# Fitting a helical minibinder to a STAS domain-containing protein

The target is a STAS domain-containing protein from Streptomycetaceae, possibly represented here by just one domain. The binding site lies mostly on beta strands, with aromatic and aliphatic side chains among charged and polar ones.

Target sequence: MTERLNLGSHVVEVELQIDQVTIVSSAEVTATVRCMLGPVRCGARFDRIRDSAEAIDLELMQILAYFGRPVRELDPVHTALVTLRGTGIQLLTSATPRFGWQTIRGTNPPP

The starting 79-residue minibinder: SESRELIRELRRQAKEFLKRVKEAGLDEAKEKVRKFNEIINSAKSEEEIDRLVAENEDDARAYLRIQARVMARIKRMEQ

Here is the predicted structure of the unmutated complex.
């Protein structure tokens, strides 16, 4: 196996669709999300917004399933309340009927 | 079975969450929480829960928005 095979091509990306965002502090938000590509695990880092040149750097700190239950991962199709921390939180927007849903993309932490 | 144990636990958690909504003073949200609890309580398996959540996406998202408000209210009360 050579570096031309690029181990980065084996990295599984994850995606969260953003529904509603609540600013907690200058570096932290909570958001209602749906997992579009996963499963996504706590510790995942999101570095871009789909269809945007703007950069973010957000770590997934917590996933709360329905009933307030903490979980370590979120499967595709499922919805949850998450805590994201880092830079670029001001670029996240709540969905509206007019502007639709924003999607963020990142990678899971190592096993 | 493990599926039945999971369903029982989720029903217990649903009742506890409704209690927390009441304690947080979110009276306008109680009916939406009760409605979503009824949807989930009809499920007999984890697969059926996934299907019901997907079929009732608007209700699931409304529920999660209430969950966010409950957590924010609890944090304020701890100050």
């Amino acid at each position: 196996m050579t570096e031309r095979l690029n181990l980065g091509s084996h990295v599984v990306e994850v995606e969260l669709q953003i529904d509603q965002v609540t600013i907690v502090s200058s570096a932290e938000v909570t958001a209602t999300v749906r997992c579009m590509l996963g499963p996504v695990r706590c510790g995942a880092r999101f570095d871009r917004i789909r269809d945007s040149a703007e950069a973010i750097d957000l770590e997934l700190m917590q996933i709360l399933a329905y009933f307030g239950r903490p979980v370590r991962e979120l499967d595709p199709v499922h919805t949850a309340l998450v805590t994201l921390r880092g830079t670029g939180i001001q670029l996240l927007t709540s969905a509206t009927p007019r502007f639709g849903w924003q999607t963020i993309r990142g990678t899971n932490p190592p096993p | 079975s493990e599926s039945r144990e999971l369903i029982r636990e989720l029903r217990r958690q649903a009742k506890e969450f409704l209690k927390r909504v009441k304690e947080a003073g979110l009276d306008e949200a109680k009916e939406k929480v009760r409605k979503f609890n009824e949807i989930i309580n009809s499920a007999k398996s984890e697969e059926e829960i996934d299907r019901l959540v997907a079929e009732n996406e608007d209700d699931a998202r409304a529920y999660l928005r209430i969950q966010a408000r409950v957590m924010a209210r609890i944090k304020r009360m701890e100050q």

All structures and binding effects here are model predictions, so experiments could tell a different story. Each candidate is made from, and compared with, the parent sequence, meaning the best design so far. Substitutions are always in the binder.

## Around the target's Phe67 and His78

What does Q13E do in the first helix? The modelled interaction is essentially unchanged, and the parent sequence stays. Gln13 only grazes the target's Phe67, while glutamate rests against both Phe67 and Arg69, but the extra contact brings no clear benefit.

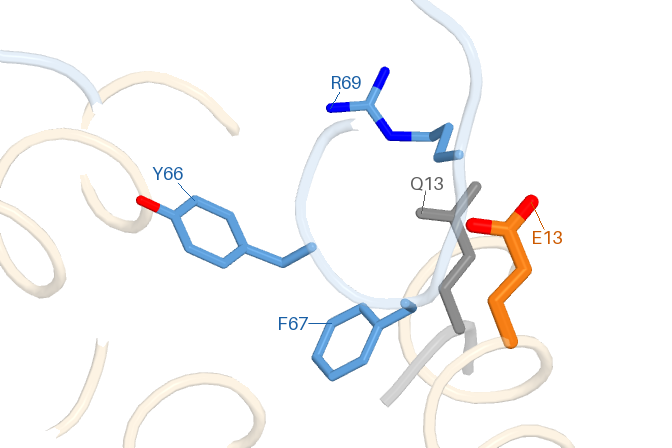
Q13E, with the old side chain in gray, the new one in orange, and the target's Tyr66, Phe67 and Arg69 in blue. Here and below, any dashes link polar atoms that lie close in one sampled model; a bond that most other predictions lack is treated as absent in the text.

Does D50E, in the third helix, make a difference? It is predicted to be tolerated, without earning a place. The longer side chain keeps its charge and turns a glancing contact with the target's His78 into packing.

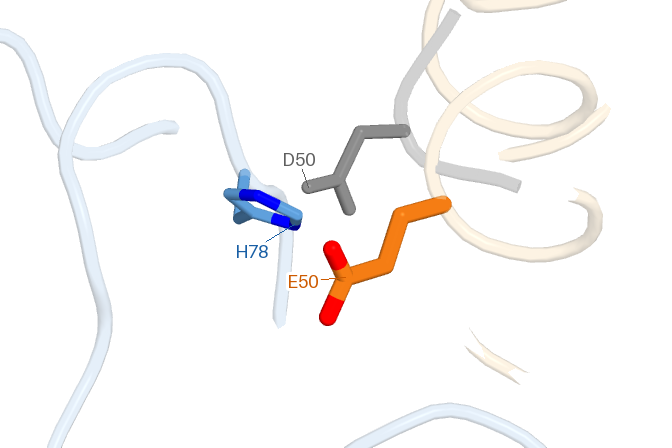
D50E beside the target's His78.

## The fourth helix and its neighbours

What happens with Q13E, I66L and Q67E together? The modelled interaction gets weaker, and the binder cannot be placed reliably. Its Ile66 has no lasting target contact, but Gln67 hydrogen-bonds to the backbone of the target's Ala65, Phe67 and Gly68. Glutamate lacks glutamine's hydrogen-bond donor, a possible cause that this combination cannot isolate.

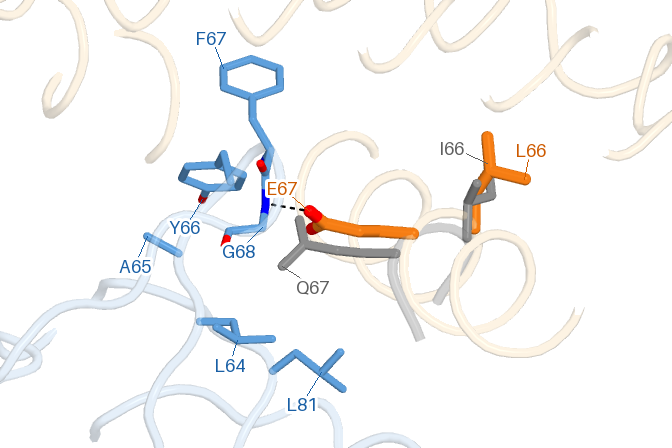
Q67E and I66L with target residues Leu64 through Gly68 and Leu81.

How do A14L, E57Y and R65P fare? They are expected to hurt, leaving no dependable binding arrangement. Leucine adds bulk beside the target's Phe67, while the binder gives up the charges that pair Glu57 with target Arg34 and Arg65 with target Asp19. Proline can also disrupt a helix, so any of these could contribute.

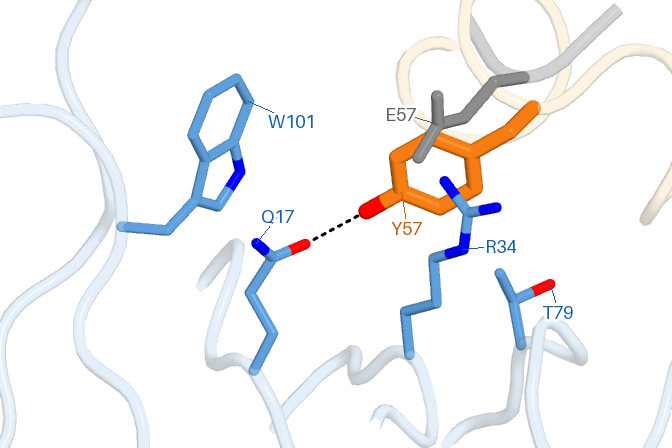
E57Y among the target's Gln17, Arg34, Thr79 and Trp101.

What about F36Y in the second helix? It is predicted to be damaging. Phe36 lies against the target's Tyr66, and with one added hydroxyl the binder's placement becomes uncertain. Perhaps this spot has no room or partner for a polar group.

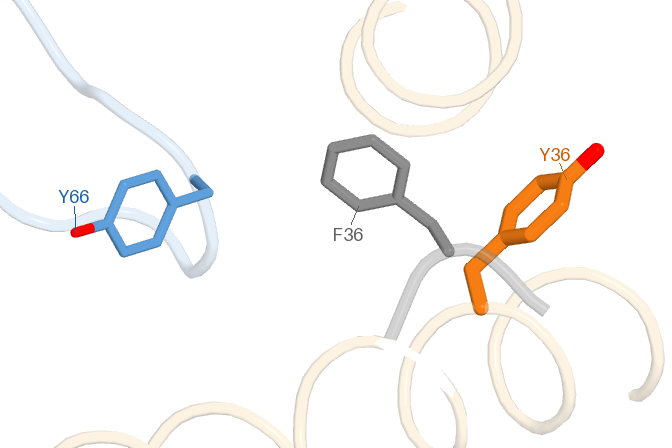
F36Y next to the target's Tyr66.

What does E57L change? The modelled interaction holds level, and the parent sequence stays. Leucine trades the salt bridge with the target's Arg34 for packing against it, suggesting that this charge pair is replaceable.

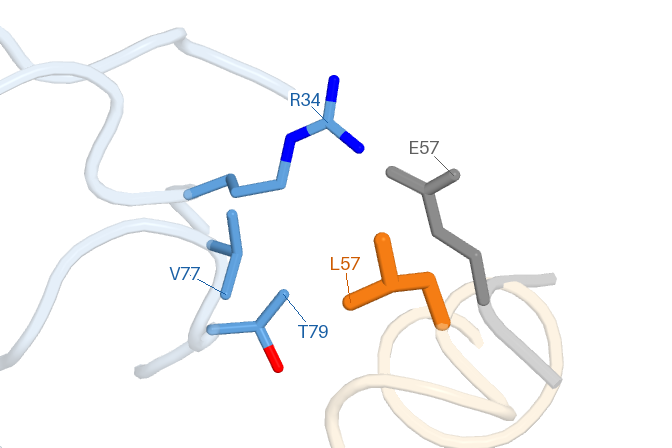
E57L with the target's Arg34, Val77 and Thr79.

## Beside the target's aromatic pair

How does the first helix take A14S? It is predicted to be tolerated, with no gain to carry forward. Serine is nearly as small as alanine and keeps the contact with the target's Phe67.

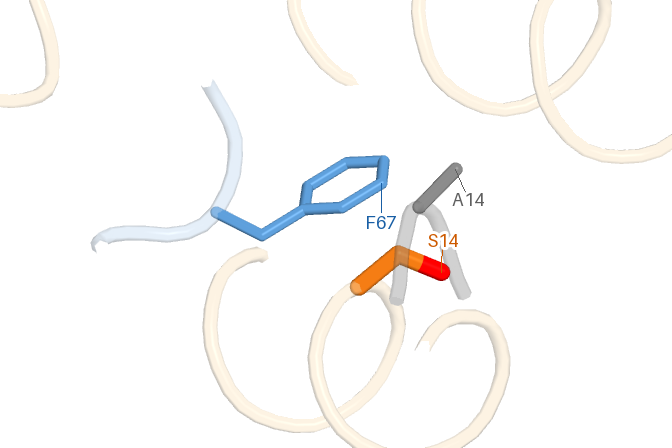
A14S beside the target's Phe67.

And I49V in the third helix? It is expected neither to help nor to hurt, so isoleucine remains. The shorter valine loses touch with the target's Tyr66, while the binder's Leu64 picks up a contact with that residue, possibly compensating.

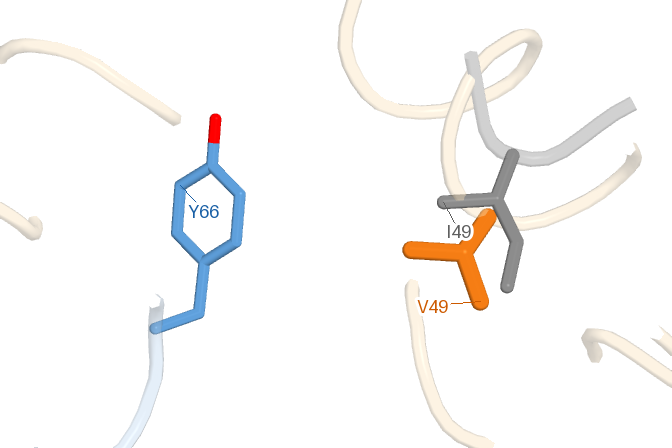
I49V and the target's Tyr66.

## Along the target's strands

What comes of combining F17Y, R65G and M71L? The modelled interface deteriorates, with no convincing bound position. The binder's Phe17 and Met71 have little contact to lose at this stage. Glycine, however, removes the side chain that engages the target's Asp19 and Gln20 and may loosen the helix, making R65G a plausible but unproven cause.

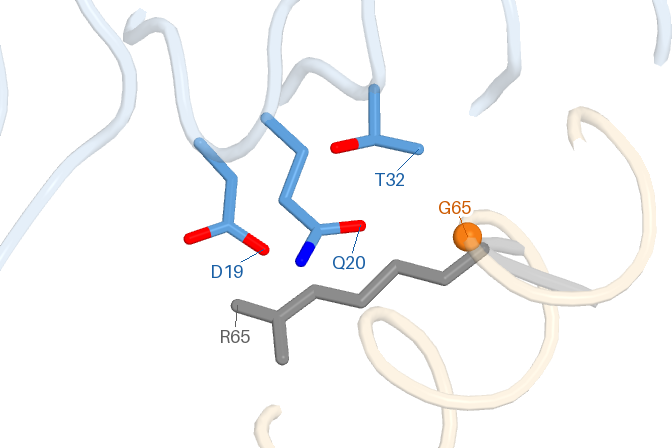
R65G with the target's Asp19, Gln20 and Thr32.

What is the effect of Q67W? Predicted binding is about the same, and glutamine stays. Tryptophan gives up the backbone hydrogen bonds and leans on the target's Phe67 and Gly68, while the binder's Glu57 gains a hydrogen bond to target Thr79. The gains appear to offset the losses.

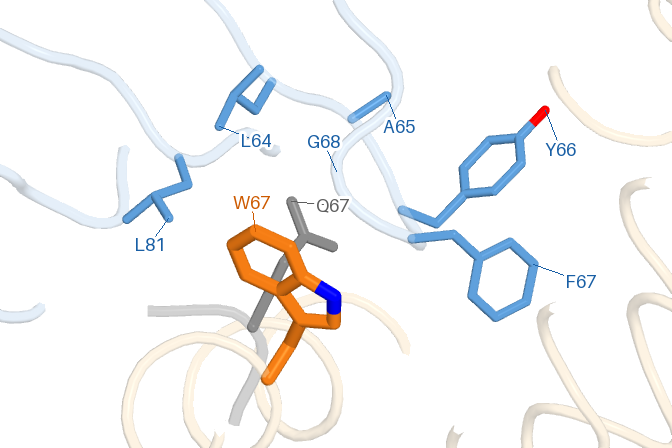
Q67W alongside target residues Leu64 through Gly68 and Leu81.

How do F36M, D50V and R65K work together? This candidate is expected to be a weaker binder, and its docking is unresolved. It removes an aromatic ring beside the target's Tyr66 and a charge near His78, and reshapes the positive partner of Asp19. The contacts cannot say which matters most.

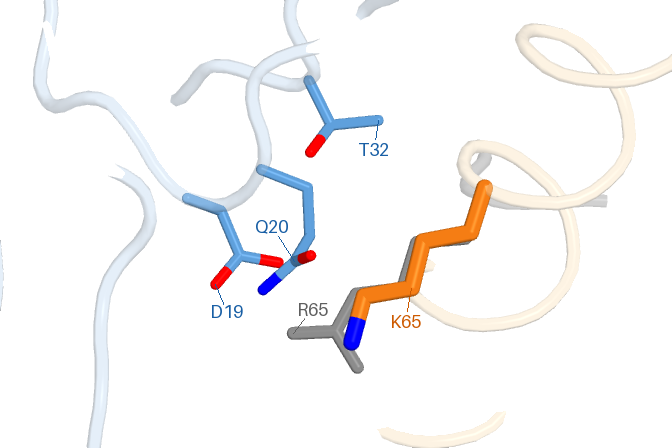
R65K near the target's Asp19, Gln20 and Thr32.

What does L64Q do in the fourth helix? The modelled interaction gets much stronger, and this candidate becomes the parent sequence. Glutamine preserves leucine's packing against the target's Thr32, Thr79 and Ala80, and adds hydrogen bonds to the Thr79 side chain and the backbone of Ala65, Thr79 and Leu81. It probably satisfies polar groups that leucine can only cover. The binder's Ala54 and Ala60 also settle against target Val77 and Thr79, respectively, although its Gln67 loses the bond to target Phe67.

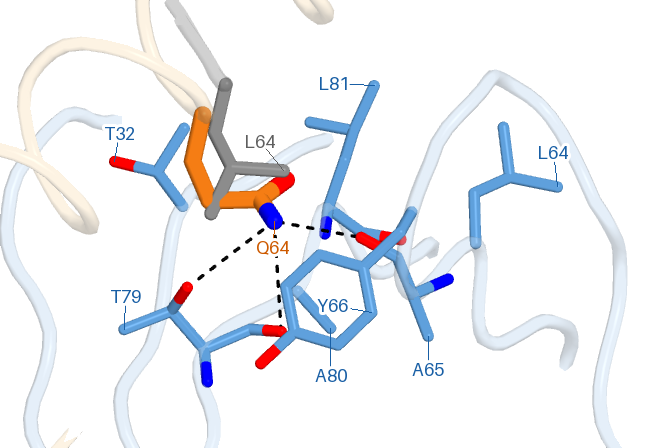
L64Q among target residues including Thr32, Ala65, Thr79, Ala80 and Leu81.

Where do I49V, Y63F and Q64S take this new parent? The modelled interface deteriorates sharply. Binder position 49 skims the target's His78 either way. Phe63 still meets the target's Tyr66 and Phe67 but lacks tyrosine's hydrogen bond to the Phe67 backbone. Ser64 keeps a bond to target Thr79 while losing glutamine's backbone bonds. Those combined polar losses may explain the decline.

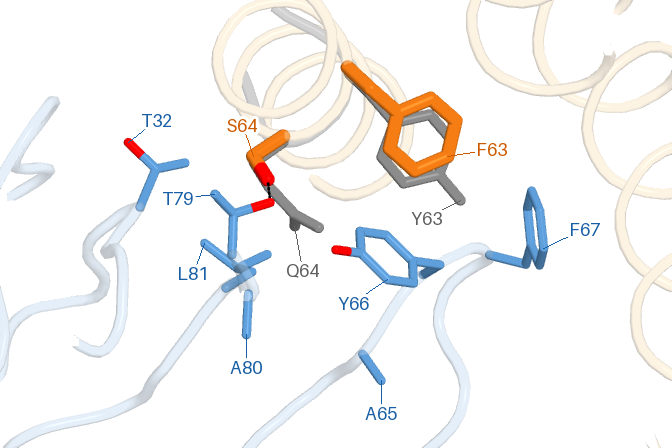
Q64S and Y63F with target residues including Thr32, Tyr66, Phe67 and Thr79.

What does Q67E do alone? It is predicted to be severely damaging, and no trustworthy complex emerges. The parent's Gln67 bonds to the backbone of the target's Leu64, Ala65 and Gly68. Since tryptophan is tolerated in the starting design without such bonds, the likelier problem is a negative charge close to backbone carbonyls.

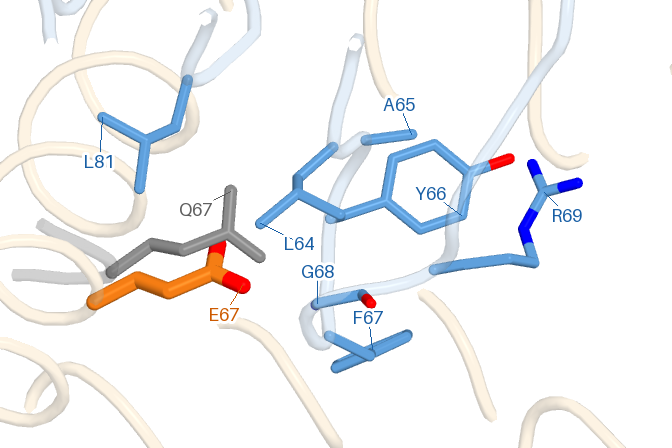
Q67E with target residues Leu64 through Arg69 and Leu81.

## Across the target's Tyr66, Phe67 and Val77

Does Q13M shift the balance? The modelled interaction hardly moves, and the parent sequence stands. Gln13 now touches the target's Phe67 and hydrogen-bonds to Arg69, whereas methionine simply packs against both. That bond seems dispensable.

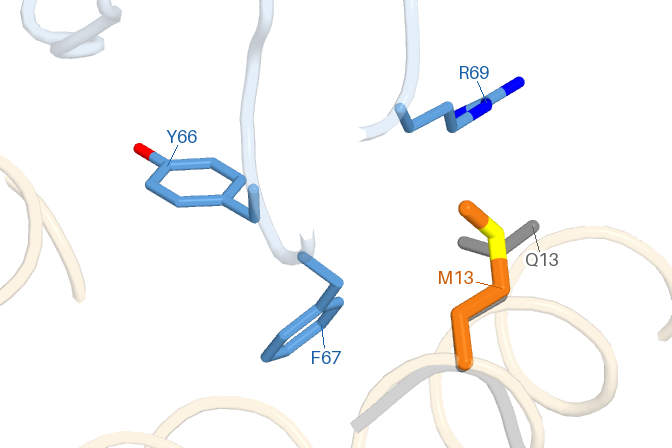
Q13M near the target's Tyr66, Phe67 and Arg69.

What follows from A54W, R65N and Q67A? Together they are expected to hurt badly, leaving the binding geometry in doubt. Tryptophan may crowd the target's Val77, asparagine cannot keep the salt bridge to Asp19, and alanine's side chain cannot hydrogen-bond to the target backbone. Their separate costs are unknown.

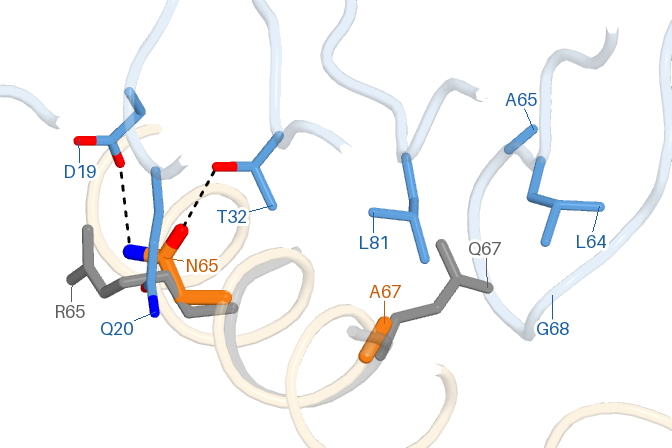
Q67A and R65N with target residues including Asp19, Leu64, Ala65 and Gly68.

How do F17Y, Y63M and Q64S fare? The modelled interface improves greatly, and all three enter the parent sequence. Tyr17 maintains the contact Phe17 now makes with the target's Phe67. Met63 keeps target Tyr66 but lets go of Phe67, and Ser64 hydrogen-bonds to target Thr79 and the Ala80 backbone.

Packing shifts elsewhere too: the binder's Val33 meets target Phe67 as its Leu10 leaves, its Val53 reaches target Val77, and its Ala60 moves from target Thr79 to Tyr66. Because Q64S also appears in a candidate predicted to be much weaker, the benefit may lie in this overall refitting.

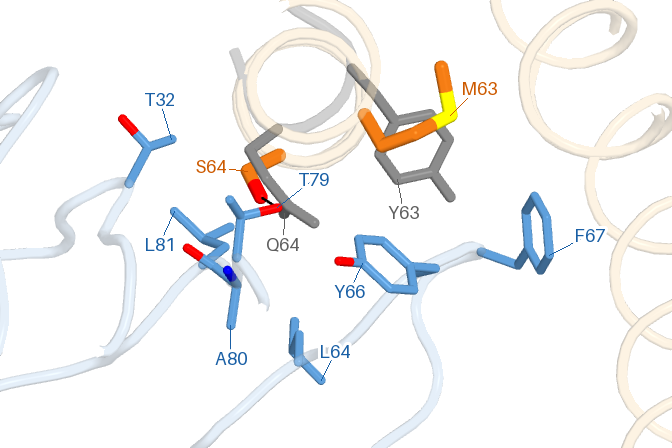
Q64S and Y63M among target residues including Tyr66, Phe67, Thr79 and Ala80.

What happens when M63Y restores the tyrosine? The modelled interaction gets much weaker, so methionine stays. Tyrosine regains its packing and backbone hydrogen bond with the target's Phe67, and the binder's Gln67 recovers backbone bonds. Yet the binder's Val33 and Phe36 lose target Phe67, and its Ala60 loses target Tyr66. Flexible methionine apparently lets these neighbours fit around the two rings.

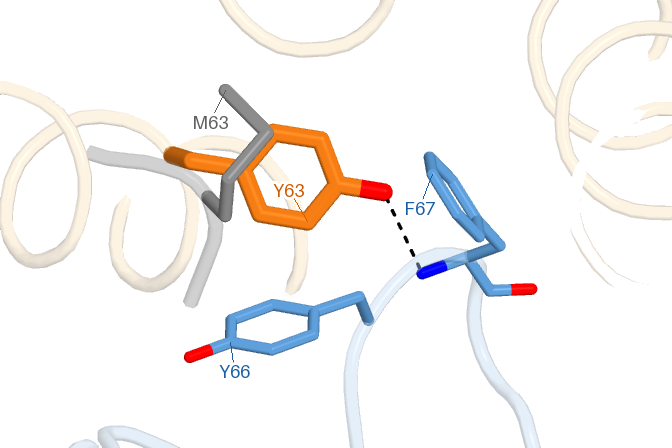
M63Y beside the target's Tyr66 and Phe67.

## The interface as a whole

The best design carries F17Y, Y63M and L64S relative to the start, and is expected to be a much stronger binder.

Its sequence: SESRELIRELRRQAKEYLKRVKEAGLDEAKEKVRKFNEIINSAKSEEEIDRLVAENEDDARAMSRIQARVMARIKRMEQ

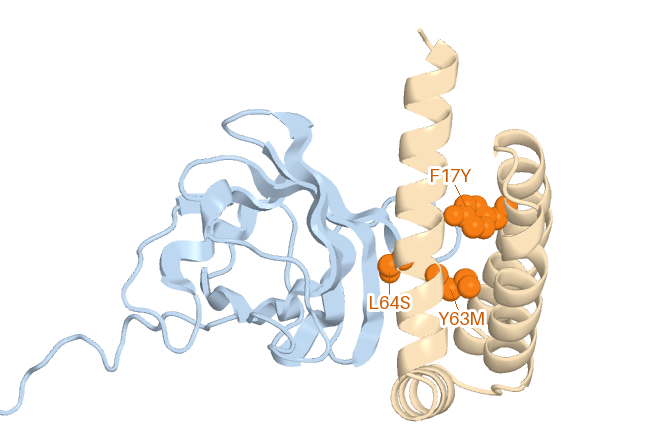
The final complex, with the target in pale blue, the binder in pale orange, and side chains that differ from the start as orange spheres.

The predictions favor a binder that surrounds the target's Tyr66 and Phe67 with largely nonpolar packing, here from Ala14, Tyr17, Val33, Phe36, Ala60 and Met63. In this setting, methionine at 63 is strongly preferred to tyrosine. At binder position 64, they favor a neutral polar side chain that bonds to the target strand around Thr79: glutamine, or serine alongside Tyr17 and Met63.

Binder positions 13, 49, 50 and 57 tolerate the single substitutions tried. Arg65 is sensible to retain opposite the target's Asp19, although its replacements are only tested in combinations. The clearest things to avoid are glutamate at binder position 67, tyrosine at 36, and gaining hydrogen bonds at the expense of packing around the target's aromatic pair.